Tuning a helical minibinder against YfiR

The target is YfiR, a putative bacterial HTH-type transcriptional regulator: MGKKGTKTKETIRRQAYRLFAEKGFQSVTMTDICEKTGLSRGGLYRYYSNTGEIFAEILSEEYALADRIERKEKAGVILEDMLETIREEIMERELSLSLAVYEYANLGNEDFFTRIHENAKKRWMHLLEYGIETGEFPAVDTDRISDLILYYYQGLRMWSRVISFEERTAEYYVETIKQIIFGDGKDQNR

The starting design is a 66-residue minibinder: MTLEELEAIYEEKDAELERLDAKVDALFDEADTNPEAKRIVDRYLDEMEKIYQELVSLAKQINAAQ

The predicted pose of the binder on its target:
């Protein structure tokens, strides 16, 4: 698949993303995606056999974290960028995939979601470990903090579809994560 | 319907989907230049979409029965 095929795949995923966010997983068909992308049935099928493949690929997309660490970018800058992306996602109700994610999970896709979660956790632990190594972050429990980052985010994404959030809610997420990383960490013996 | 009956139907339809996919793969290149082959491929793709939607519905029922 050449450069032209890569750009076409990105277009398919972008349009499918919007359909999944709007309609959930089960209600989106390959025909719907053909309509939104302008592709023929065969043209779309050349890239994806079904909507499940498209949805799984959307959920598997990752930040380019490893490249930034290799370039020795400051861990604090990388953290700020990742948290800003999360803040924006929490407030983007029309583009929230949360309903489609839970619908897809209810089809028995536990192994897929386990892998997605483990990969995301490894990325957060890698950033935290890098920041500790450079002296930018205090020595914290990277395992527990990574879990907190992910579970807190998922809780907010689930509820963003059913209750109204103030912008302050997403800001508190960012502030809370920073406080857990950069706070004193442990109480001294008293 | 029992979990075992649902799983059996799922496997039958998944196997049919796989057979259709193989038929599409066999004709895909010819369909680029042969309108008759394209018509046949499009018909198979329509059938595959229907079967896939049935598989999604069955997966939901199977998961709920556990």
């Amino acid at each position: 698949m050449g450069k032209k095929g890569t750009k076409t795949k990105e277009t398919i995923r972008r349009q499918a993303y919007r359909l999944f966010a709007e309609k959930g997983f089960q209600s989106v068909t390959m025909t719907d995606i053909c309509e939104k992308t302008g592709l023929s049935r065969g043209g779309l099928y050349r890239y994806y056999s079904n909507t499940g493949e498209i949805f799984a690929e959307i959920l598997s997309e990752e930040y380019a974290l490893a490249d930034r660490i290799e370039r020795k970018e400051k861990a604090g800058v990388i953290l700020e960028d990742m948290l800003e992306t999360i803040r924006e996602e929490i407030m983007e109700r029309e583009l929230s995939l949360s309903l489609a994610v839970y619908e897809y999970a209810n089809l028995g896709n536990e192994d897929f979601f386990t892998r997605i979660h483990e990969n995301a956790k490894k990325r957060w632990m890698h950033l935290l470990e890098y920041g500790i190594e450079t002296g930018e972050f205090p020595a914290v429990d990277t395992d527990r903090i990574s879990d907190l980052i992910l579970y807190y985010y998922q809780g907010l994404r689930m509820w963003s579809r059913v209750i109204s959030f103030e912008e302050r809610t997403a800001e508190y997420y960012v502030e809370t994560i920073k406080q857990i990383i950069f706070g004193d960490g442990k109480d001294q013996n008293r | 319907m029992t979990l075992e009956e649902l799983e059996a139907i799922y496997e039958e339809k998944d196997a049919e989907l796989e057979r259709l996919d193989a038929k599409v793969d066999a004709l895909f290149d010819e369909a680029d230049t042969n309108p008759e082959a394209k018509r046949i491929v499009d018909r198979y793709l329509d059938e595959m979409e229907k079967i896939y939607q049935e598989l999604v519905s069955l997966a939901k029922q199977i998961n709920a029965a556990q």

The site combines a polar stretch of the target, including T31, R41, Y45, R46 and N50, with a patch around F25, Q26, N106 and L107. The binder's second helix runs across both, while its first helix sits by the target's Y45 and R46. All structures and binding effects here are computed, and none has been tested experimentally. Each mutant is compared with the working design, the best one so far, and swaps always name binder residues.

The first mutant, V24A/E49K, is predicted to bind far worse. The binder's V24 rests against the target's Y45. Its E49 hydrogen-bonds to the target's T29, T31 and the backbone of M30 and T31, and forms a salt bridge with R41. Lysine reverses that charge and cannot accept hydrogen bonds, a likely problem, though alanine also trims the packing at 24. The mutant has no reliable modeled pose.

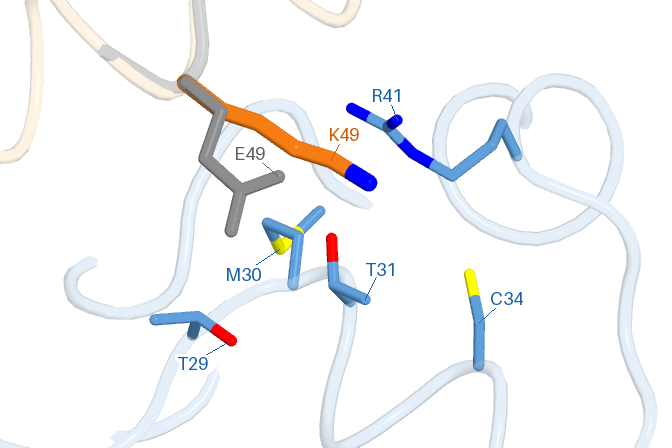
E49K overlaid on the earlier pose near target T29, M30, T31 and R41, with the old side chain gray, the new one orange and the target blue. Only one of the repeated predictions is pictured each time, with dashes for its possible hydrogen bonds; the text follows the consensus of the predictions, so the two can differ.

Y52H/N63S is predicted to be very harmful. On the second helix, Y52 lies against the target's N50 and hydrogen-bonds to its G52 backbone, while N63 bonds to the target's N106 backbone and touches L107. Both replacements are smaller and may fall short of these partners, but no dependable structure emerges to separate their effects.

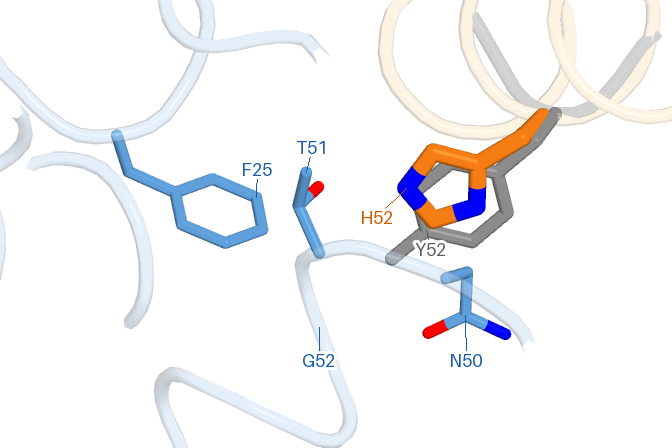
Y52H overlaid on the earlier pose, with target F25, N50, T51 and G52.

With E49P/K60Q, the prediction is again much weaker binding. The binder's K60 only grazes the target's Q26, N106 and L107, so suspicion falls on proline, which removes the carboxylate at 49 and tends to disrupt a helix. Where this mutant would sit is uncertain.

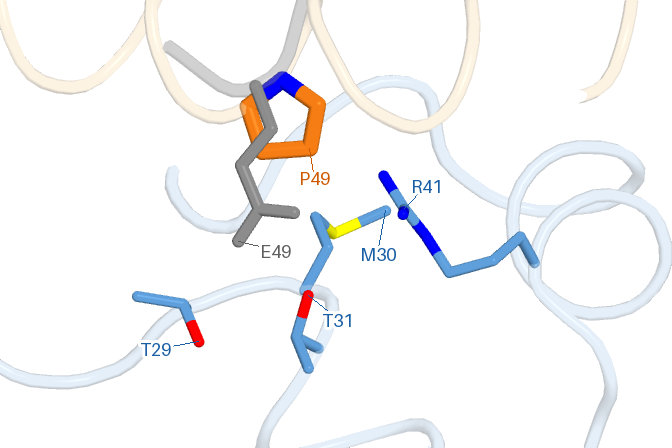
E49P overlaid on the earlier pose, with target T29, M30, T31 and R41.

L45K/D46N/E49R is predicted to impair binding severely. All three original residues meet the target's R41, L45 by packing and a backbone hydrogen bond, the two acids by salt bridges. The swaps turn this part of the second helix positive, which plausibly repels the arginine, and the model finds no convincing placement.

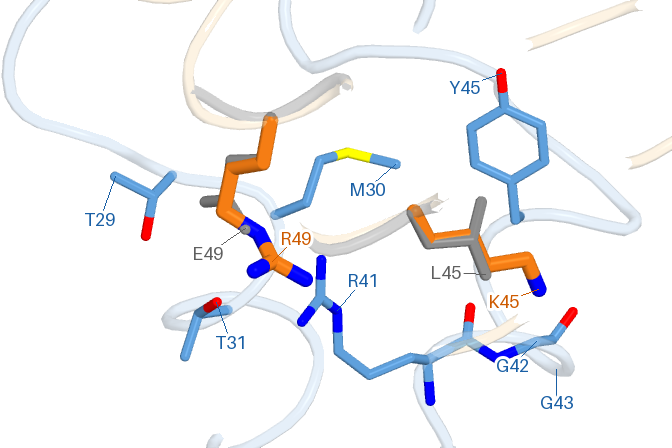
E49R and L45K overlaid on the earlier pose, with target T31, R41 and Y45.

D32M/L45T/E49H is also expected to bind much worse, leaving the pose unresolved. Methionine cannot keep the salt bridge from the binder's D32 to the target's R46, threonine offers less surface to the target's R41 and Y45, and histidine lacks glutamate's negative charge. Any of these could contribute.

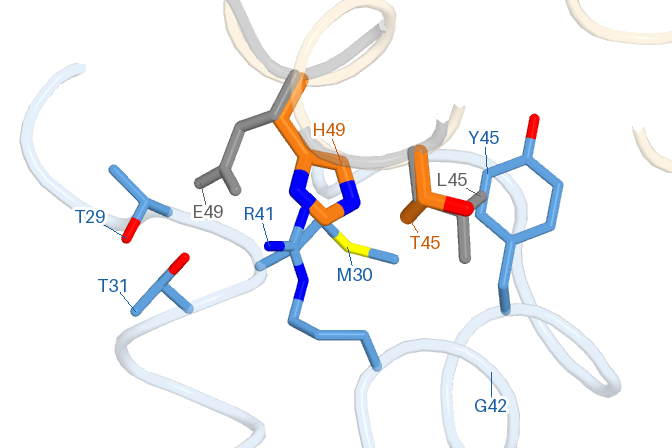
E49H and L45T overlaid on the earlier pose, with target T29, T31, R41 and Y45.

V41Q/K60V is predicted to be helpful and becomes the working design. On the second helix, valine at 60 nestles against the target's N106, where lysine made only glancing contact. Position 41 goes from no consistent contact to brushing the target's G42, and the binder's E49 loses its packing on the target's M30. A compact nonpolar group at 60 seems the likelier source of the gain, but the swaps are not tested apart.

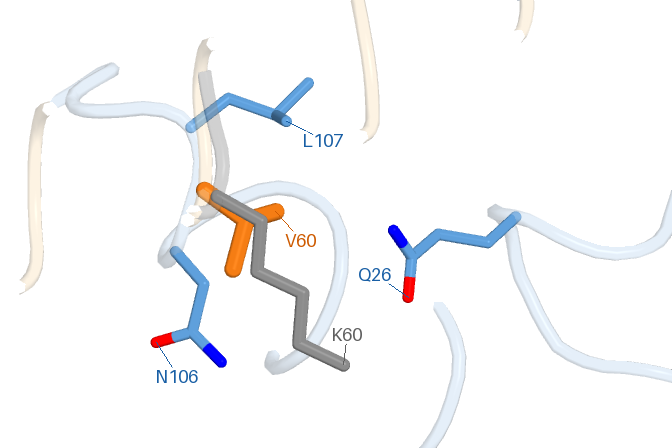
K60V beside target Q26, N106 and L107.

D21H/F28E/V56K is predicted to improve binding, and all three swaps carry forward. On the first helix, D21 has by now lost its starting hydrogen bond to the target's Y45, whereas histidine lies against the target's Y45 and S49 and bonds to the Y45 backbone. Glutamate at 28 keeps the phenylalanine's contact with the target's G42 but drops Y45 and R46. On the second helix, lysine at 56 gives up the target's L107, keeps F25 and Q26, and reaches the backbone of Q26 and V28. That suits lysine, a greasy stem tipped with a hydrogen-bond donor.

Elsewhere, the binder's D42 gains a salt bridge to the target's R41, Y52 bonds to the target's N50, and V60 picks up L107, while the binder's D32 and E49 lose their salt bridges. The credit belongs to the whole set.

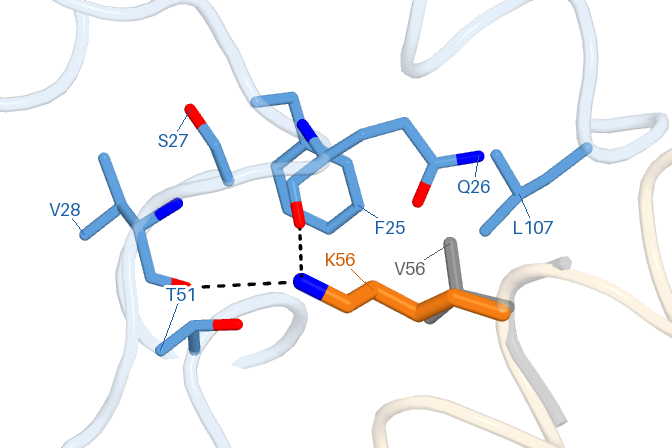
V56K among target F25, Q26, V28 and L107.

On its own, D42Y is predicted to bind far worse. The aspartate, early in the second helix, holds the target's R41 through a salt bridge and a backbone hydrogen bond. Neutral, bulky tyrosine cannot supply that charge pairing, which may be why no clear pose remains.

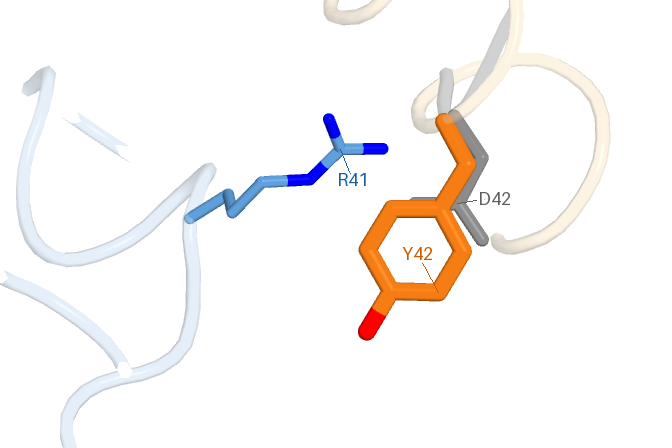
D42Y overlaid on the earlier pose, next to target R41.

V60W is predicted to be harmful. Valine touches the target's N106 and L107, while tryptophan spreads over Y102, E103 and N106 and hydrogen-bonds to Q26. Other hydrogen bonds appear and the binder's D32 regains its salt bridge, but its D42 loses the target's R41, its E28 leaves the target's G42, and its N63 stops packing on N106. The large ring may be shifting the binder, so that contacts gained locally cost others across the site.

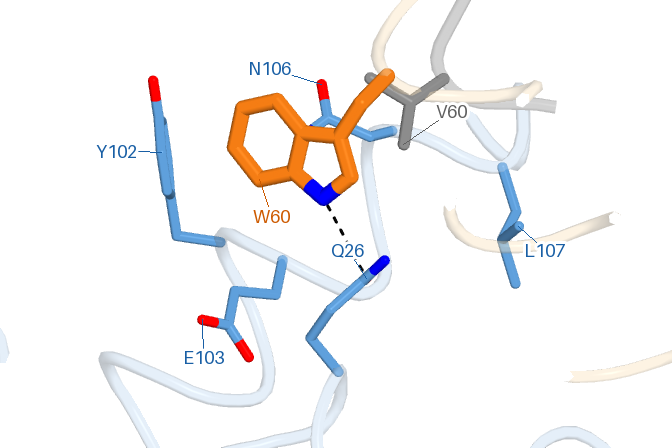
V60W with target Q26, Y102, E103, N106 and L107.

Y52W is predicted to bind better and joins the working design. Tyrosine packs on the target's N50 and hydrogen-bonds to N50 and the G52 backbone. Tryptophan instead covers the target's N50 and G52 and bonds to T51. Nearby, the binder's E49 regains contact with the target's M30 and loses its bond to T29. Because glycine has no side chain, a broad ring can probably lie close here while still offering a donor.

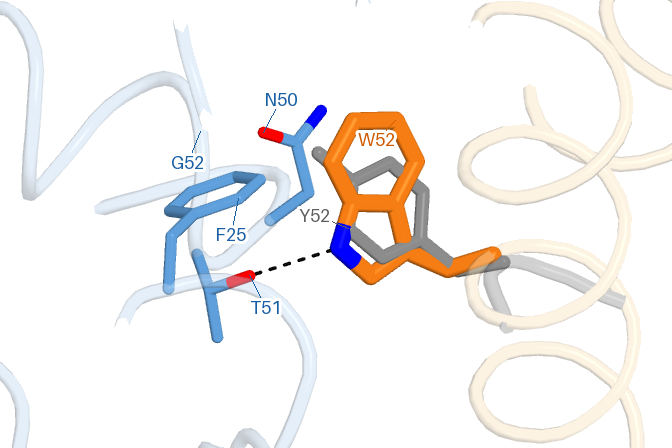
Y52W with target F25, N50, T51 and G52.

For W52T, the predicted effect is a large loss of binding. Threonine can form hydrogen bonds, but it is probably too short to reach the target's T51 or cover N50 and G52, and the pose becomes unreliable. This single swap suggests that the ring's size matters.

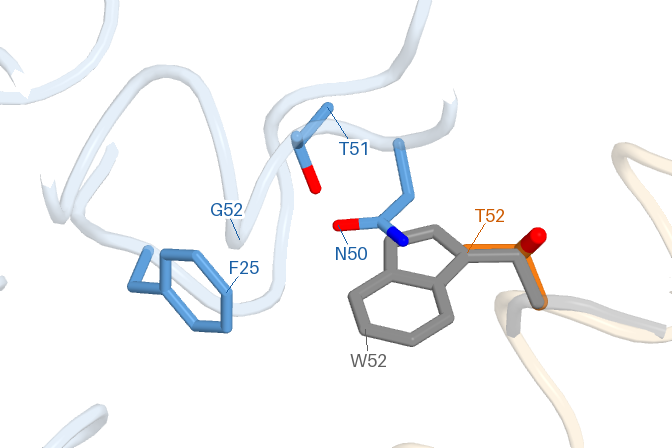
W52T with target F25, N50, T51 and G52.

L45M/E49R/A59L is predicted to impair binding greatly, and no trustworthy complex results. Methionine is a mild change beside the target's R41 and Y45, but leucine could crowd the target's L107, where the binder's A59 sits. Arginine, meanwhile, cannot accept the hydrogen bonds that E49 takes from the target's M30 and T31.

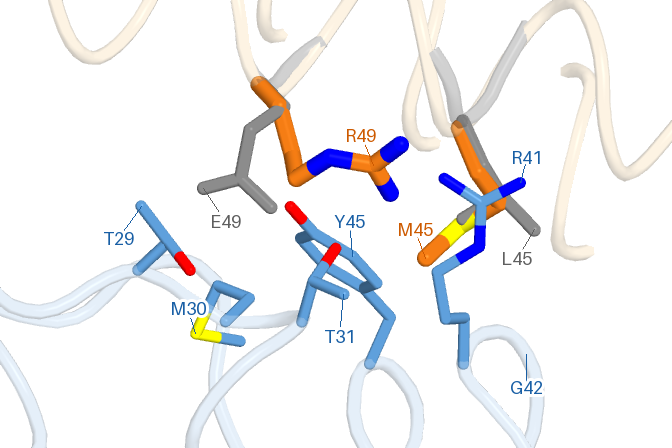
E49R and L45M overlaid on the earlier pose, with target M30, T31, R41 and Y45.

D42W is predicted to be very harmful. Tryptophan does settle against the target's R41, but the aspartate's salt bridge is gone. Rings often pair well with arginine, yet both aromatics tried here fare badly, suggesting that this spot prefers a small acid.

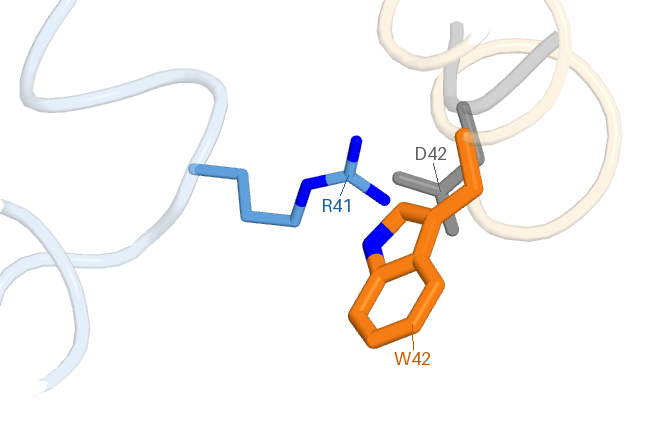
D42W next to target R41.

E49L/W52S is expected to bind far worse. Leucine has no way to hydrogen-bond through its side chain to the target's M30 and T31, and serine removes the ring over the target's N50 and G52. The binder has no settled position, and either swap might be enough to explain it.

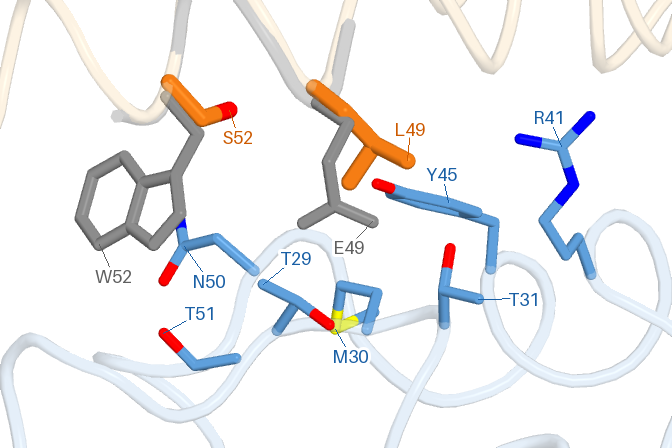
E49L and W52S overlaid on the earlier pose, with target M30, T31, N50 and T51.

N63A is predicted to impair binding. Near the end of the second helix, asparagine bonds to the target's N106 backbone and touches N106, L107 and G108. Alanine keeps only the packing on N106, and the binder's V60 slips off L107, although its K56 gains a backbone hydrogen bond with the target's Q26. The amide appears to pin this end of the helix.

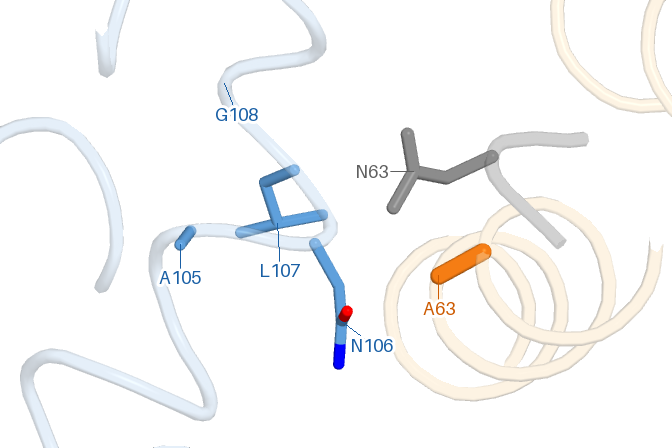
N63A with target A105, N106, L107 and G108.

H21M/L45K/A59M is predicted to bind much worse. Methionine cannot reproduce the hydrogen bonds from the binder's H21 to the target's S49 and Y45 backbone. Lysine brings a positive charge toward the target's R41, and position 59 becomes bulky beside L107. With no credible pose, the causes cannot be untangled.

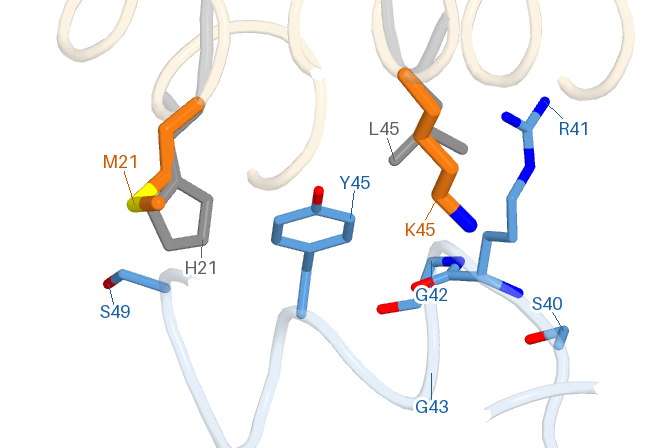
H21M and L45K overlaid on the earlier pose, with target R41, Y45 and S49.

The best design overall carries D21H/F28E/V41Q/Y52W/V56K/K60V. It has a confidently modeled interface and is predicted to bind far better than the start.

Its sequence is: MTLEELEAIYEEKDAELERLHAKVDALEDEADTNPEAKRIQDRYLDEMEKIWQELKSLAVQINAAQ

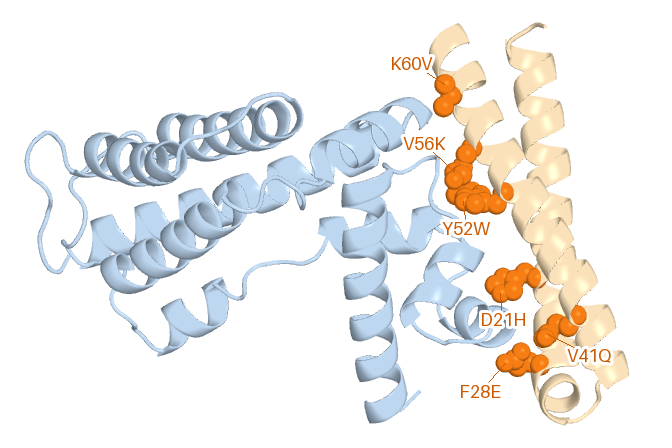
The final complex, with the target pale blue, the binder pale orange and the side chains that differ from the start as orange spheres.

For this target, the predictions favor acids at binder positions 42 and 46 facing the target's R41, and glutamate at 49 accepting hydrogen bonds from its M30 and T31. They favor a large ring at 52, tryptophan over tyrosine, a compact valine at 60, and asparagine at 63 to reach the target's N106 backbone. Single swaps support the choices at 42, 52, 60 and 63. Every mutant that replaces E49 fares badly, but each carries other swaps too.

With less direct evidence, the models also favor the binder's L45 and M48 as nonpolar cover for the target's Y45, histidine at 21 by the target's S49, lysine at 56 reaching the Q26 backbone, and a small alanine at 59 against L107. They argue against positive charge near the target's R41, aromatics at binder position 42, short side chains at 52 or 63, and tryptophan's bulk at 60.